# Nanobody design against a Haloprofundus DUF7344 domain-containing protein

Target, the DUF7344 domain-containing protein from Haloprofundus (possibly one domain of it): MAQKSNTEAVTTSRLLSSQRRVHALLALREAEAAMTLPVLVYETALREVDSPSDVTEDHLERVEITLRHVHLPKLAEFEVIRHDPDDERVSLTDDVETLESIIEAVF

Starting nanobody, numbered sequentially along the chain: QVQLQESGGGLVQAGGSLRLSCAASERLPPGYVVGWFRQGPGKEREFAAAIFWFLGTTYYADSVKGRFTISRDNDKNTVYLQMNSLKPDDTAVYYCAAEKIRISLNVDEPEEYDYWGQGTQVTVSS

Co-folded model of the target and the binder:
């Protein structure tokens, strides 16, 4: 019981250690459905600025690169998301209830 | 307000090619998607292709996949639809549409788009 709870807390802490990864997770939760990678990239970038006009092409490129190569692979490895590269859609898995509660507590 | 103008329509023989253009009245911000839709005689408006402005990622209806190519030119603020191997069933008024990306966007649904051009007629004869 305590060991399992500590392991879940460590895993959650790792997944929430990147603000960009947290923003991507929150966008996916708000959608309540799968979204295309371009939409996820834009929605993640939007959450990193004060105004939509502050979203630049360089910002979007950085978000896309890190989502594609760092954050989505890590989230998929821990089975938090499904990412089908063939249809370029991303969604939360059904098993994220505990992680979702922790994400809400942080924000 | 964004205004869209299509051009490049016309009459073409089956097997032929046309390139449609969609010029926007002002530079589109990075957070926009541009789509091509078409409406054939007696049919509802249907999705043909879309491009996400900043990434260049493209989506196609199954009926045009492999024959149509959507692309963009940022300097001219213009989206193109290259249509090859045209069939009589491709006869339609082709509409360009644009919309701001939002979290629940369905790129292939015409109701998702607020900005529309006036349309350009494409007629494919046998």
């Amino acid at each position: 019981m305590a060991q399992k709870s500590n392991t879940e807390a460590v895993t959650t802490s790792r997944l929430l250690s990147s603000q960009r990864r947290v923003h991507a997770l929150l966008a996916l939760r708000e959608a309540e459905a799968a979204m295309t990678l371009p939409v996820l990239v834009y929605e993640t970038a939007l959450r990193e600025v004060d105004s939509p006009s502050d979203v630049t092409e360089d910002h979007l490129e950085r978000v896309e690169i890190t989502l594609r190569h760092v954050h989505l692979p890590k989230l998929a490895e821990f089975e938090v998301i499904r990412h089908d590269p063939d249809d370029e859609r991303v969604s939360l898995t059904d098993d994220v209830e505990t992680l979702e509660s922790i994400i809400e507590a942080v924000f | 307000q964004v205004q869209l103008q299509e051009s490049g329509g016309g009459l073409v023989q089956a097997g032929g090619s046309l390139r449609l253009s969609c010029a926007a009245s002002e530079r589109l911000p990075p957070g926009y998607v541009v789509g091509w839709f078409r409406q054939g005689p007696g049919k509802e408006r249907e999705f043909a292709a879309a491009i996400f402005w900043f990434l260049g990622t493209t989506y196609y209806a199954d009926s045009v996949k492999g024959r149509f190519t959507i692309s963009r030119d940022n300097d001219k603020n213009t989206v193109y639809l290259q249509m090859n191997s045209l069939k009589p069933d491709d006869t339609a008024v082709y509409y360009c549409a644009a919309e701001k990306i939002r979290i629940s966007l369905n790129v292939d649904e015409p109701e998702e788009y607020d900005y529309w051009g006036q349309g350009t007629q494409v007629t494919v004869s046998s």

All structures and binding outcomes here were predicted from a modelled interface, not measured.

## CDR2 and the surface around target P38

The first candidate, G31->I + L55->W, ranked lower than the starting nanobody. In CDR1, isoleucine firmed up a marginal contact with target Y42. In CDR2, tryptophan kept leucine's contacts with target P38 and E64 and added V41 and L60. Binder F52 and Y59 also gained contacts, while binder I103 in CDR3 lost target M35. Touching more of the target was not enough to improve the prediction.

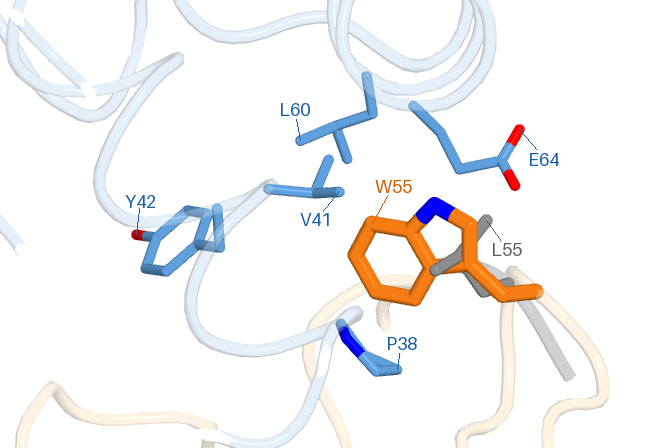
L55->W beside target P38, V41, Y42, L60 and E64, with the old side chain gray, the new one orange and target residues blue. In every panel, a dashed line is a polar contact in that particular model; only those that persist from model to model count as bonds in the text.

G31->A + F52->K + L55->D + Y59->E was expected to be a far weaker binder than the start. In CDR2, F52 had rested against target P38 and V39, L55 against P38 and E64, and Y59 against T36. The candidate could not be placed reliably, perhaps because charged side chains are costly to bury on a largely nonpolar patch.

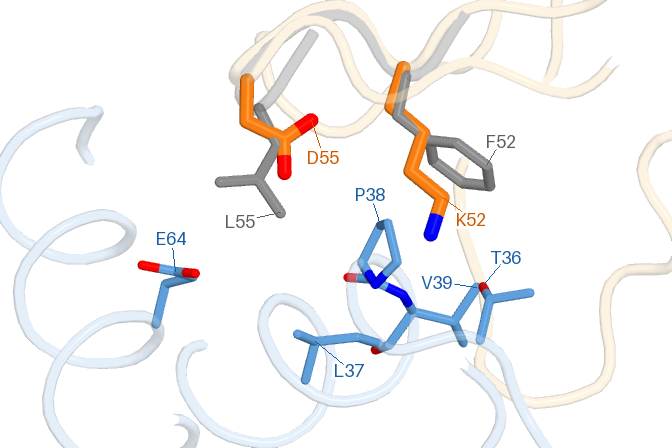
L55->D and F52->K laid onto the earlier design's pose, near target T36, P38, V39 and E64.

With F52->L + L55->S, predicted binding was again far weaker, and no dependable pose emerged. Neither replacement added charge, so the lost aromatic ring over target P38 and V39 was a plausible cause, although the serine may have contributed.

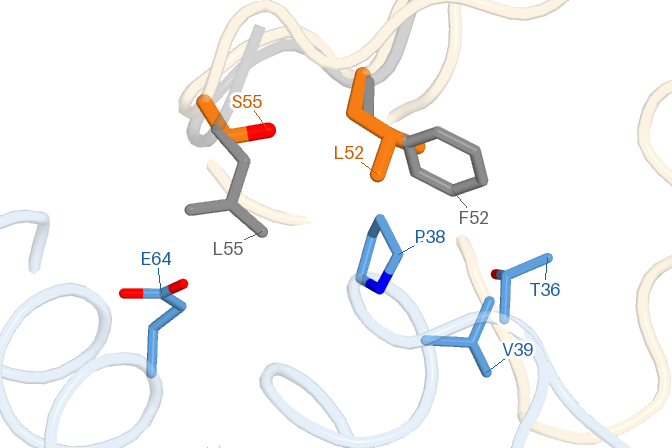
L55->S and F52->L overlaid on the earlier pose, with target T36, P38, V39 and E64.

F52->L + F54->E also ranked far lower, with its placement unresolved. Binder F54 had only grazed target L60 and E61, and a glutamate there might have been repelled by E61. That effect could not be separated from the loss of F52. The starting nanobody remained the best design so far.

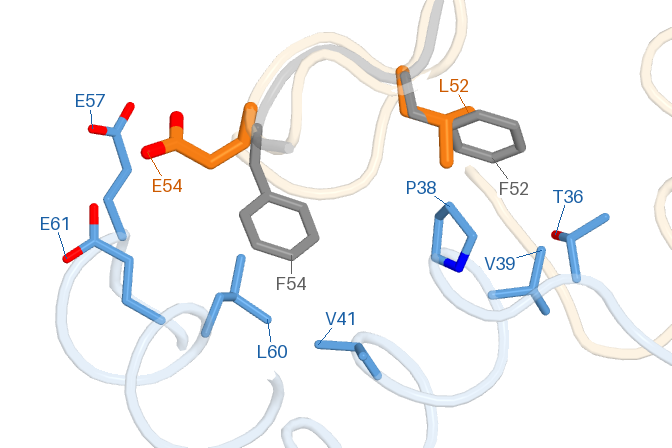
F52->L and F54->E superimposed on the earlier pose, among target P38, V39, E57, L60 and E61.

## The edges near target T36 and Y42

E99->M + V107->Y ranked higher and became the best design so far. Neither CDR3 position had held a steady contact, but the new tyrosine reached target T36, presumably because its ring spanned a gap that valine could not. M99 made no lasting contact, though an indirect benefit from removing a negative charge remained possible against this acidic target.

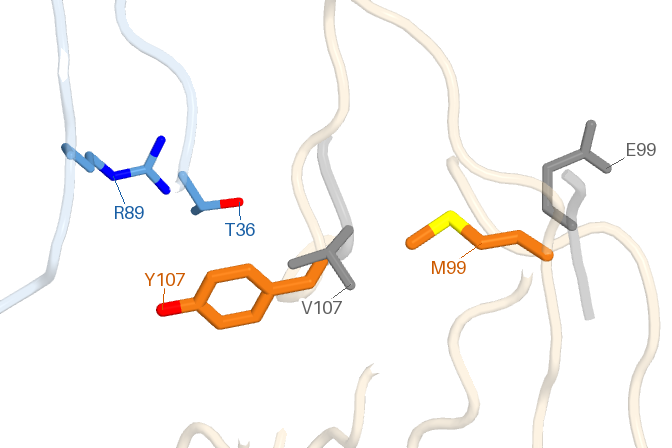
V107->Y and E99->M, shown with target T36 and R89.

Adding G31->S + F52->Y to that design made predicted binding far weaker. Serine met target Y42, while tyrosine preserved the contacts with target P38 and V39 and formed a hydrogen bond to T36. These contacts did not explain the drop. Burying a hydroxyl or losing glycine's backbone freedom could have carried a cost.

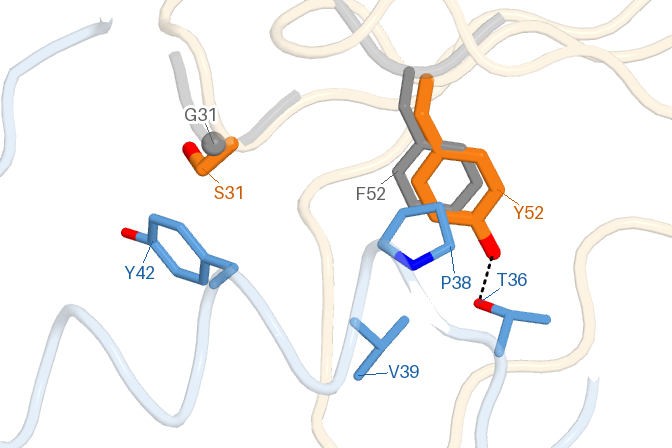
F52->Y and G31->S next to target T36, P38, V39 and Y42.

G31->L + F54->M + Y59->F + Y107->R ranked far lower and yielded no trustworthy pose. In the best design so far, binder G31 had brushed target Y42, F54 had lain against P38, Y42 and L60, Y59 against T36 and P38, and Y107 against T36. With all three loops altered, this candidate alone could not locate the damage.

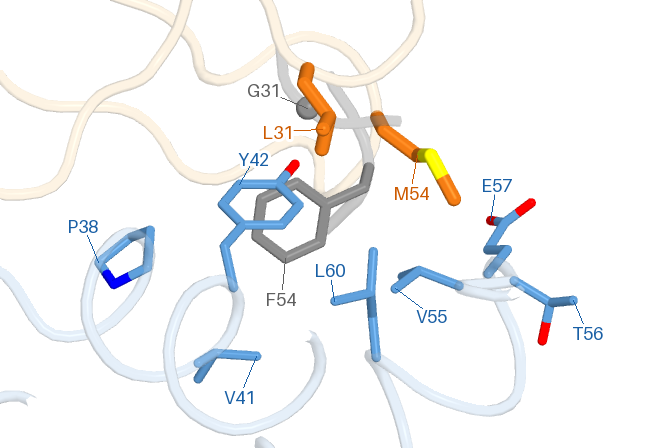
F54->M and G31->L with target P38, Y42, V55, E57 and L60.

F54->M + Y59->F by themselves left predicted binding about the same and were not kept. Methionine touched target E57 and L60, giving up P38 and Y42, and phenylalanine held target P38 but not T36. Binder P30 picked up target V55. Since these hydrophobic replacements were tolerated, the previous collapse probably involved G31->L, Y107->R or both.

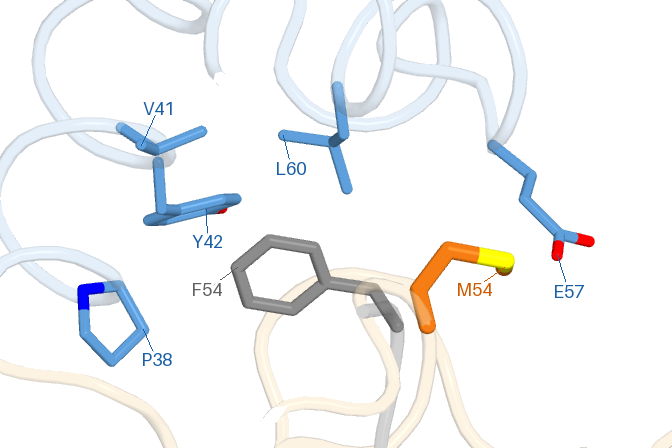
F54->M amid target P38, V41, Y42, E57 and L60.

The candidate T57->M + Y59->K was expected to be a weaker binder. In CDR2, methionine extended threonine's contact with target P38 to L37 and E64. Lysine formed a hydrogen bond to the backbone of target D87 but gave up tyrosine's packing against T36 and P38. The new interactions may not have repaid the loss of a flat ring on that surface.

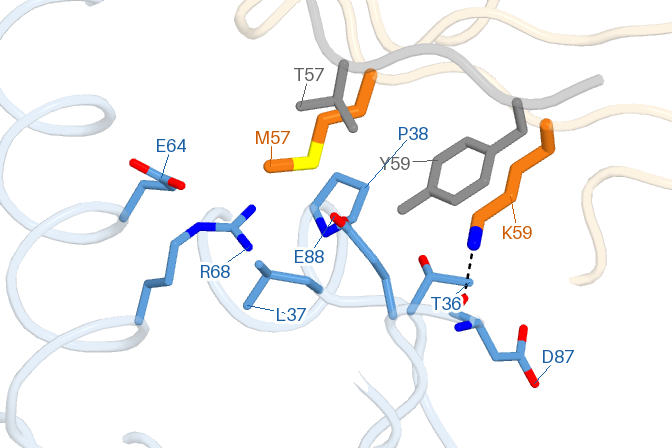
Y59->K and T57->M near target T36, L37, P38, E64 and D87.

## CDR3 along target E30 to T36

Predicted binding was stronger with L105->D + E112->Q, and both were carried forward. Leucine had touched only target V39. Aspartate also contacted target M35 and T36, made hydrogen bonds to the backbone and side chain of T36, and formed a salt bridge with R89, all partners suited to a carboxylate. Binder P30 gained target E57. Q112, also in CDR3, had no steady contact before or after, so the aspartate was the likelier contributor, though it was not tested alone.

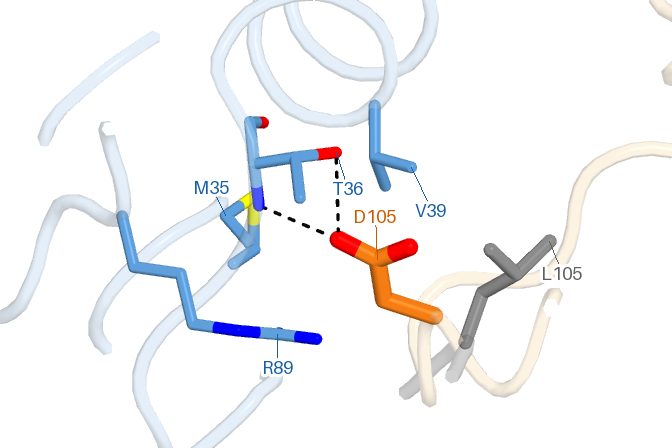
L105->D with target M35, T36, V39 and R89.

W53->L + L55->I + I103->L + N106->Y ranked lower than that design. Leucine at 103 retained target E30, A31 and E43 but lost M35, suggesting that isoleucine's branching fitted better. Binder position 55 traded target E64 for V41, position 53 lost a faint contact with E57, and position 106 stayed unengaged. Binder F54 gained target E57 but left P38, while binder R27 lost its salt bridge to E57 and P30 its contact there.

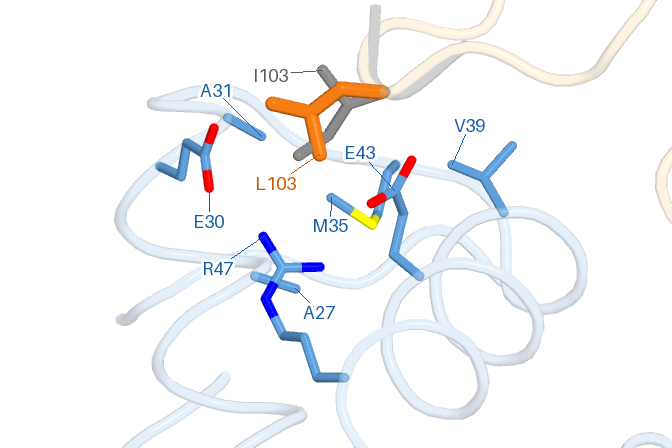
I103->L surrounded by target A27, E30, A31, M35 and E43.

L55->G + K100->P + S104->N + D105->L was expected to be a stronger binder and became the best design so far. Unlike serine, N104 lay against target E32 and made a hydrogen bond to its backbone. Position 100 had no steady contact either way, though proline may have stiffened CDR3. Binder P30 gained target L60.

The gain came despite several losses. Glycine at 55 gave up target P38 and E64 and merely skimmed E57, and the salt bridge from binder R27 to E57 disappeared. Restoring L105 exchanged the aspartate's polar network for contact with target V39 alone. Neither that network nor a side chain at 55 appeared essential, but no single replacement could be credited.

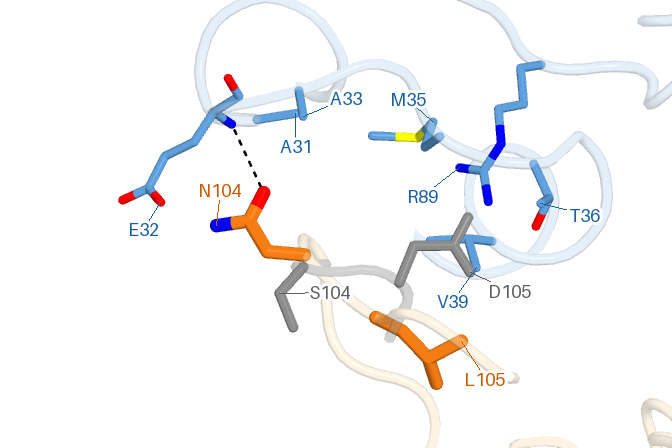
D105->L and S104->N alongside target E32, M35, T36, V39 and R89.

## CDR2 and CDR3 across target E32 to Y42

F54->P + Y59->F + N104->T + N106->G ranked far lower, and its position on the target was uncertain. Binder F54 had covered target P38, V41 and L60, Y59 had met T36, and N104 had bonded to E32, while N106 had no stable partner. Y59->F had been tolerated earlier, so suspicion fell more on a loop reshaped by proline or glycine, or on the missing asparagine.

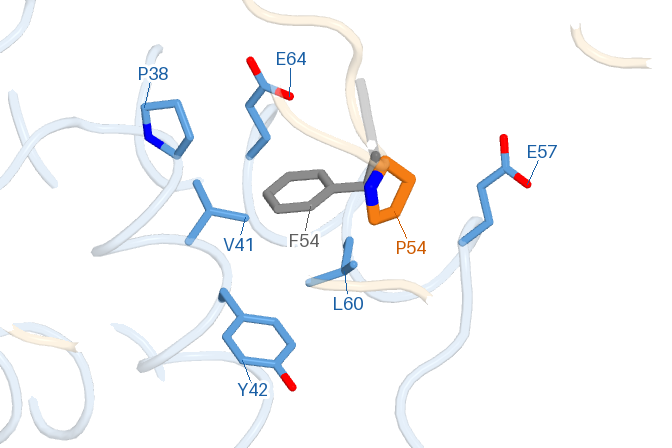
F54->P facing target P38, V41, Y42, E57, L60 and E64.

For F52->L + N104->K, predicted binding was far weaker. Leucine reached target P38 but no longer V39. Lysine lost the hold on target E32 and only brushed A31, so a positive charge beside an acidic stretch brought no salt bridge. Binder Y59 lost target T36, while I103 regained M35. Either replacement could have been responsible.

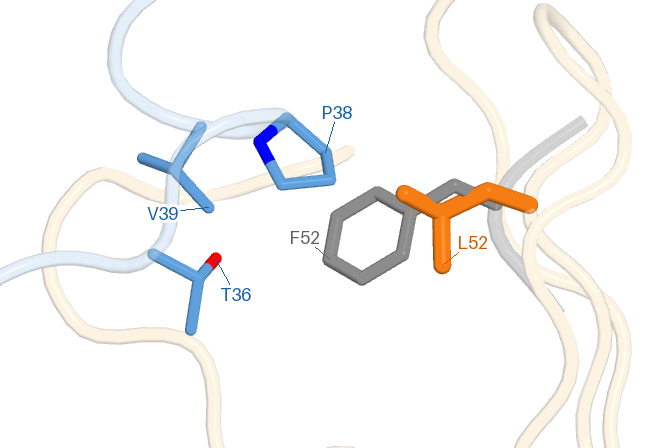
F52->L beside target T36, P38 and V39.

G31->R + Y59->T was expected to be a far weaker binder. Arginine leaned on target Y42 more fully than glycine had, but threonine at 59 lost target T36, probably for lack of reach. Binder I103 shifted from target A27 to M35. Once again, closer contact from position 31 failed to accompany an improvement.

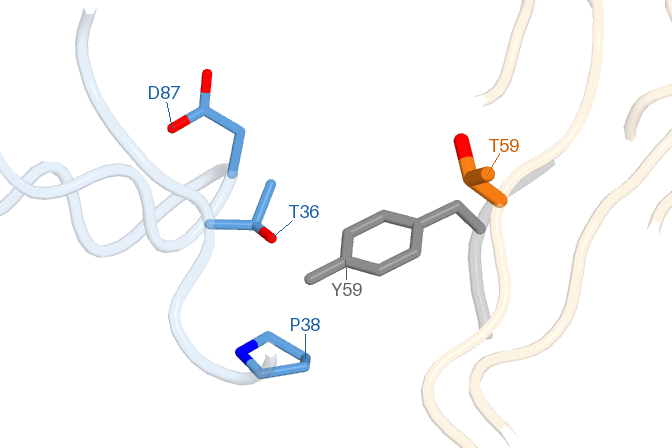
Y59->T with target T36, P38 and D87.

N104->Y + Y107->W ranked lower. Tyrosine at 104 settled on target A31, forfeiting the hydrogen bond to the E32 backbone. Tryptophan maintained the contact from 107 to target T36, but binder Y59 lost its own. A compact amide seemed better suited to the exposed backbone than a ring, although crowding around T36 was also possible.

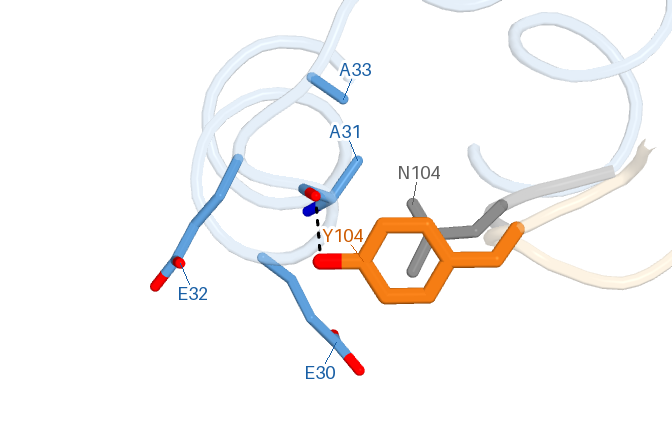
N104->Y along target E30, A31, E32 and A33.

T57->A + L105->Y made predicted binding far weaker. Alanine scarcely reached target P38, where threonine had sat, and tyrosine failed to keep leucine's contact with target V39. Binder I103 gained target M35. One new side chain may have been too small and the other too bulky for a site that had accepted leucine and aspartate.

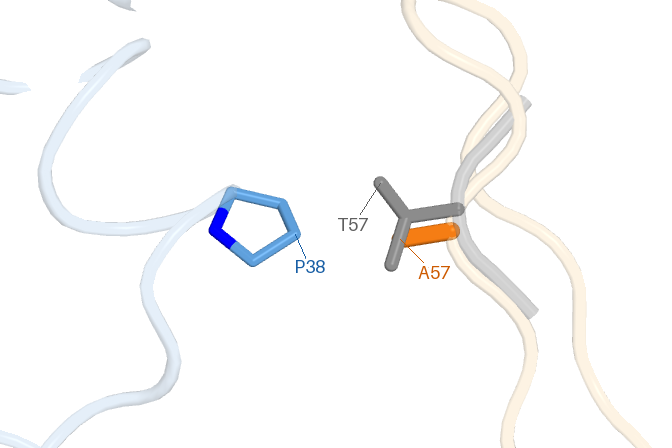
T57->A next to target P38.

The candidate F52->Y + R102->L ranked far lower. Tyrosine again kept target P38 and V39 and added a hydrogen bond to T36. In CDR3, position 102 remained in only slight contact with target V39 and E43, but N104 lost its bond to the E32 backbone. The repeated drop with Y52 suggested an unwelcome hydroxyl, though removing arginine near an acidic surface may also have mattered.

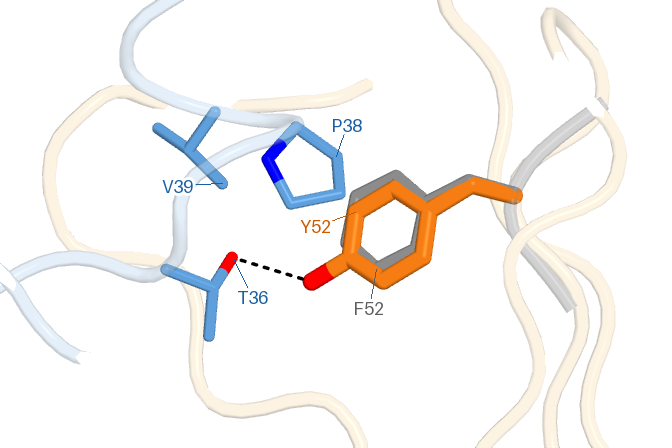
F52->Y against target T36, P38 and V39.

With Y59->P + I101->F, predicted binding was far weaker, and the complex could not be modelled with confidence. Binder I101 in CDR3 had nestled against target V39 and Y42, where phenylalanine may have been too large. Proline removed the ring that had met target T36 and could have distorted the binder's backbone.

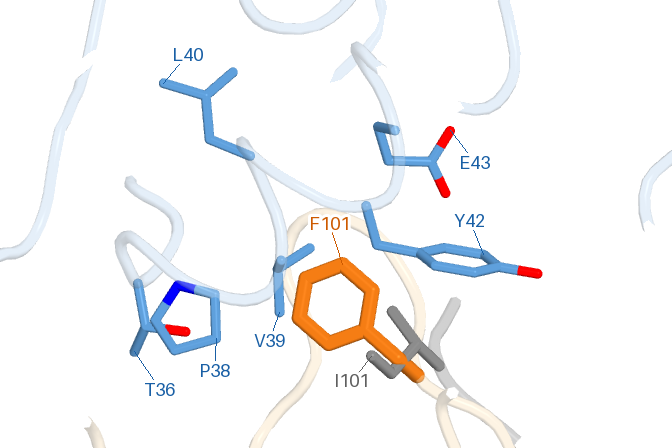
I101->F laid onto the earlier design's pose, near target P38, V39, Y42 and E43.

## The whole interface

The best design overall carried L55->G + E99->M + K100->P + S104->N + V107->Y + E112->Q. It ranked far higher than the start, and its interface was predicted with moderate confidence.

Final nanobody: QVQLQESGGGLVQAGGSLRLSCAASERLPPGYVVGWFRQGPGKEREFAAAIFWFGGTTYYADSVKGRFTISRDNDKNTVYLQMNSLKPDDTAVYYCAAMPIRINLNYDEPEQYDYWGQGTQVTVSS

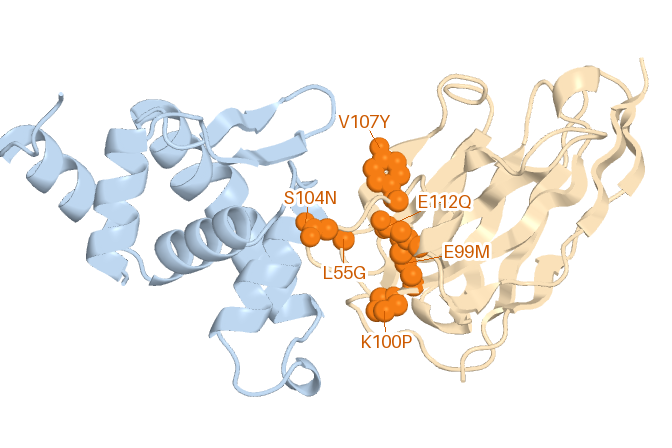
The final complex, with the target pale blue, the binder pale orange and side chains that differ from the start as orange spheres.

The predictions favored a closely fitted, mostly hydrophobic cover over target P38, V39 and their neighbors. In CDR2, this meant phenylalanine at 52 on target P38 and V39, a large nonpolar residue at 54 toward L60, threonine at 57 on P38, and an aromatic ring at 59 near T36. In CDR3, they favored aliphatic I101 on target V39 and Y42, and I103 among A27, E30, A31 and E43, with a backbone hydrogen bond to E43.

At the rim, the favored binder residues were asparagine at 104 for the backbone of target E32, leucine or aspartate at 105 near V39, and tyrosine at 107 on T36. In the final model, binder P30 also met target L60, and framework R72 formed a salt bridge with target E57.

The predictions disfavored candidates that replaced binder F52, even with tyrosine, enlarged G31, put charges or prolines at the CDR2 contacts, or placed bulky rings at 55, 101, 104 or 105. Because every candidate combined replacements, these preferences were inferred from patterns. Overall, the predictions favored preserving the fit around target P38 and V39 while adding modest contacts from CDR3.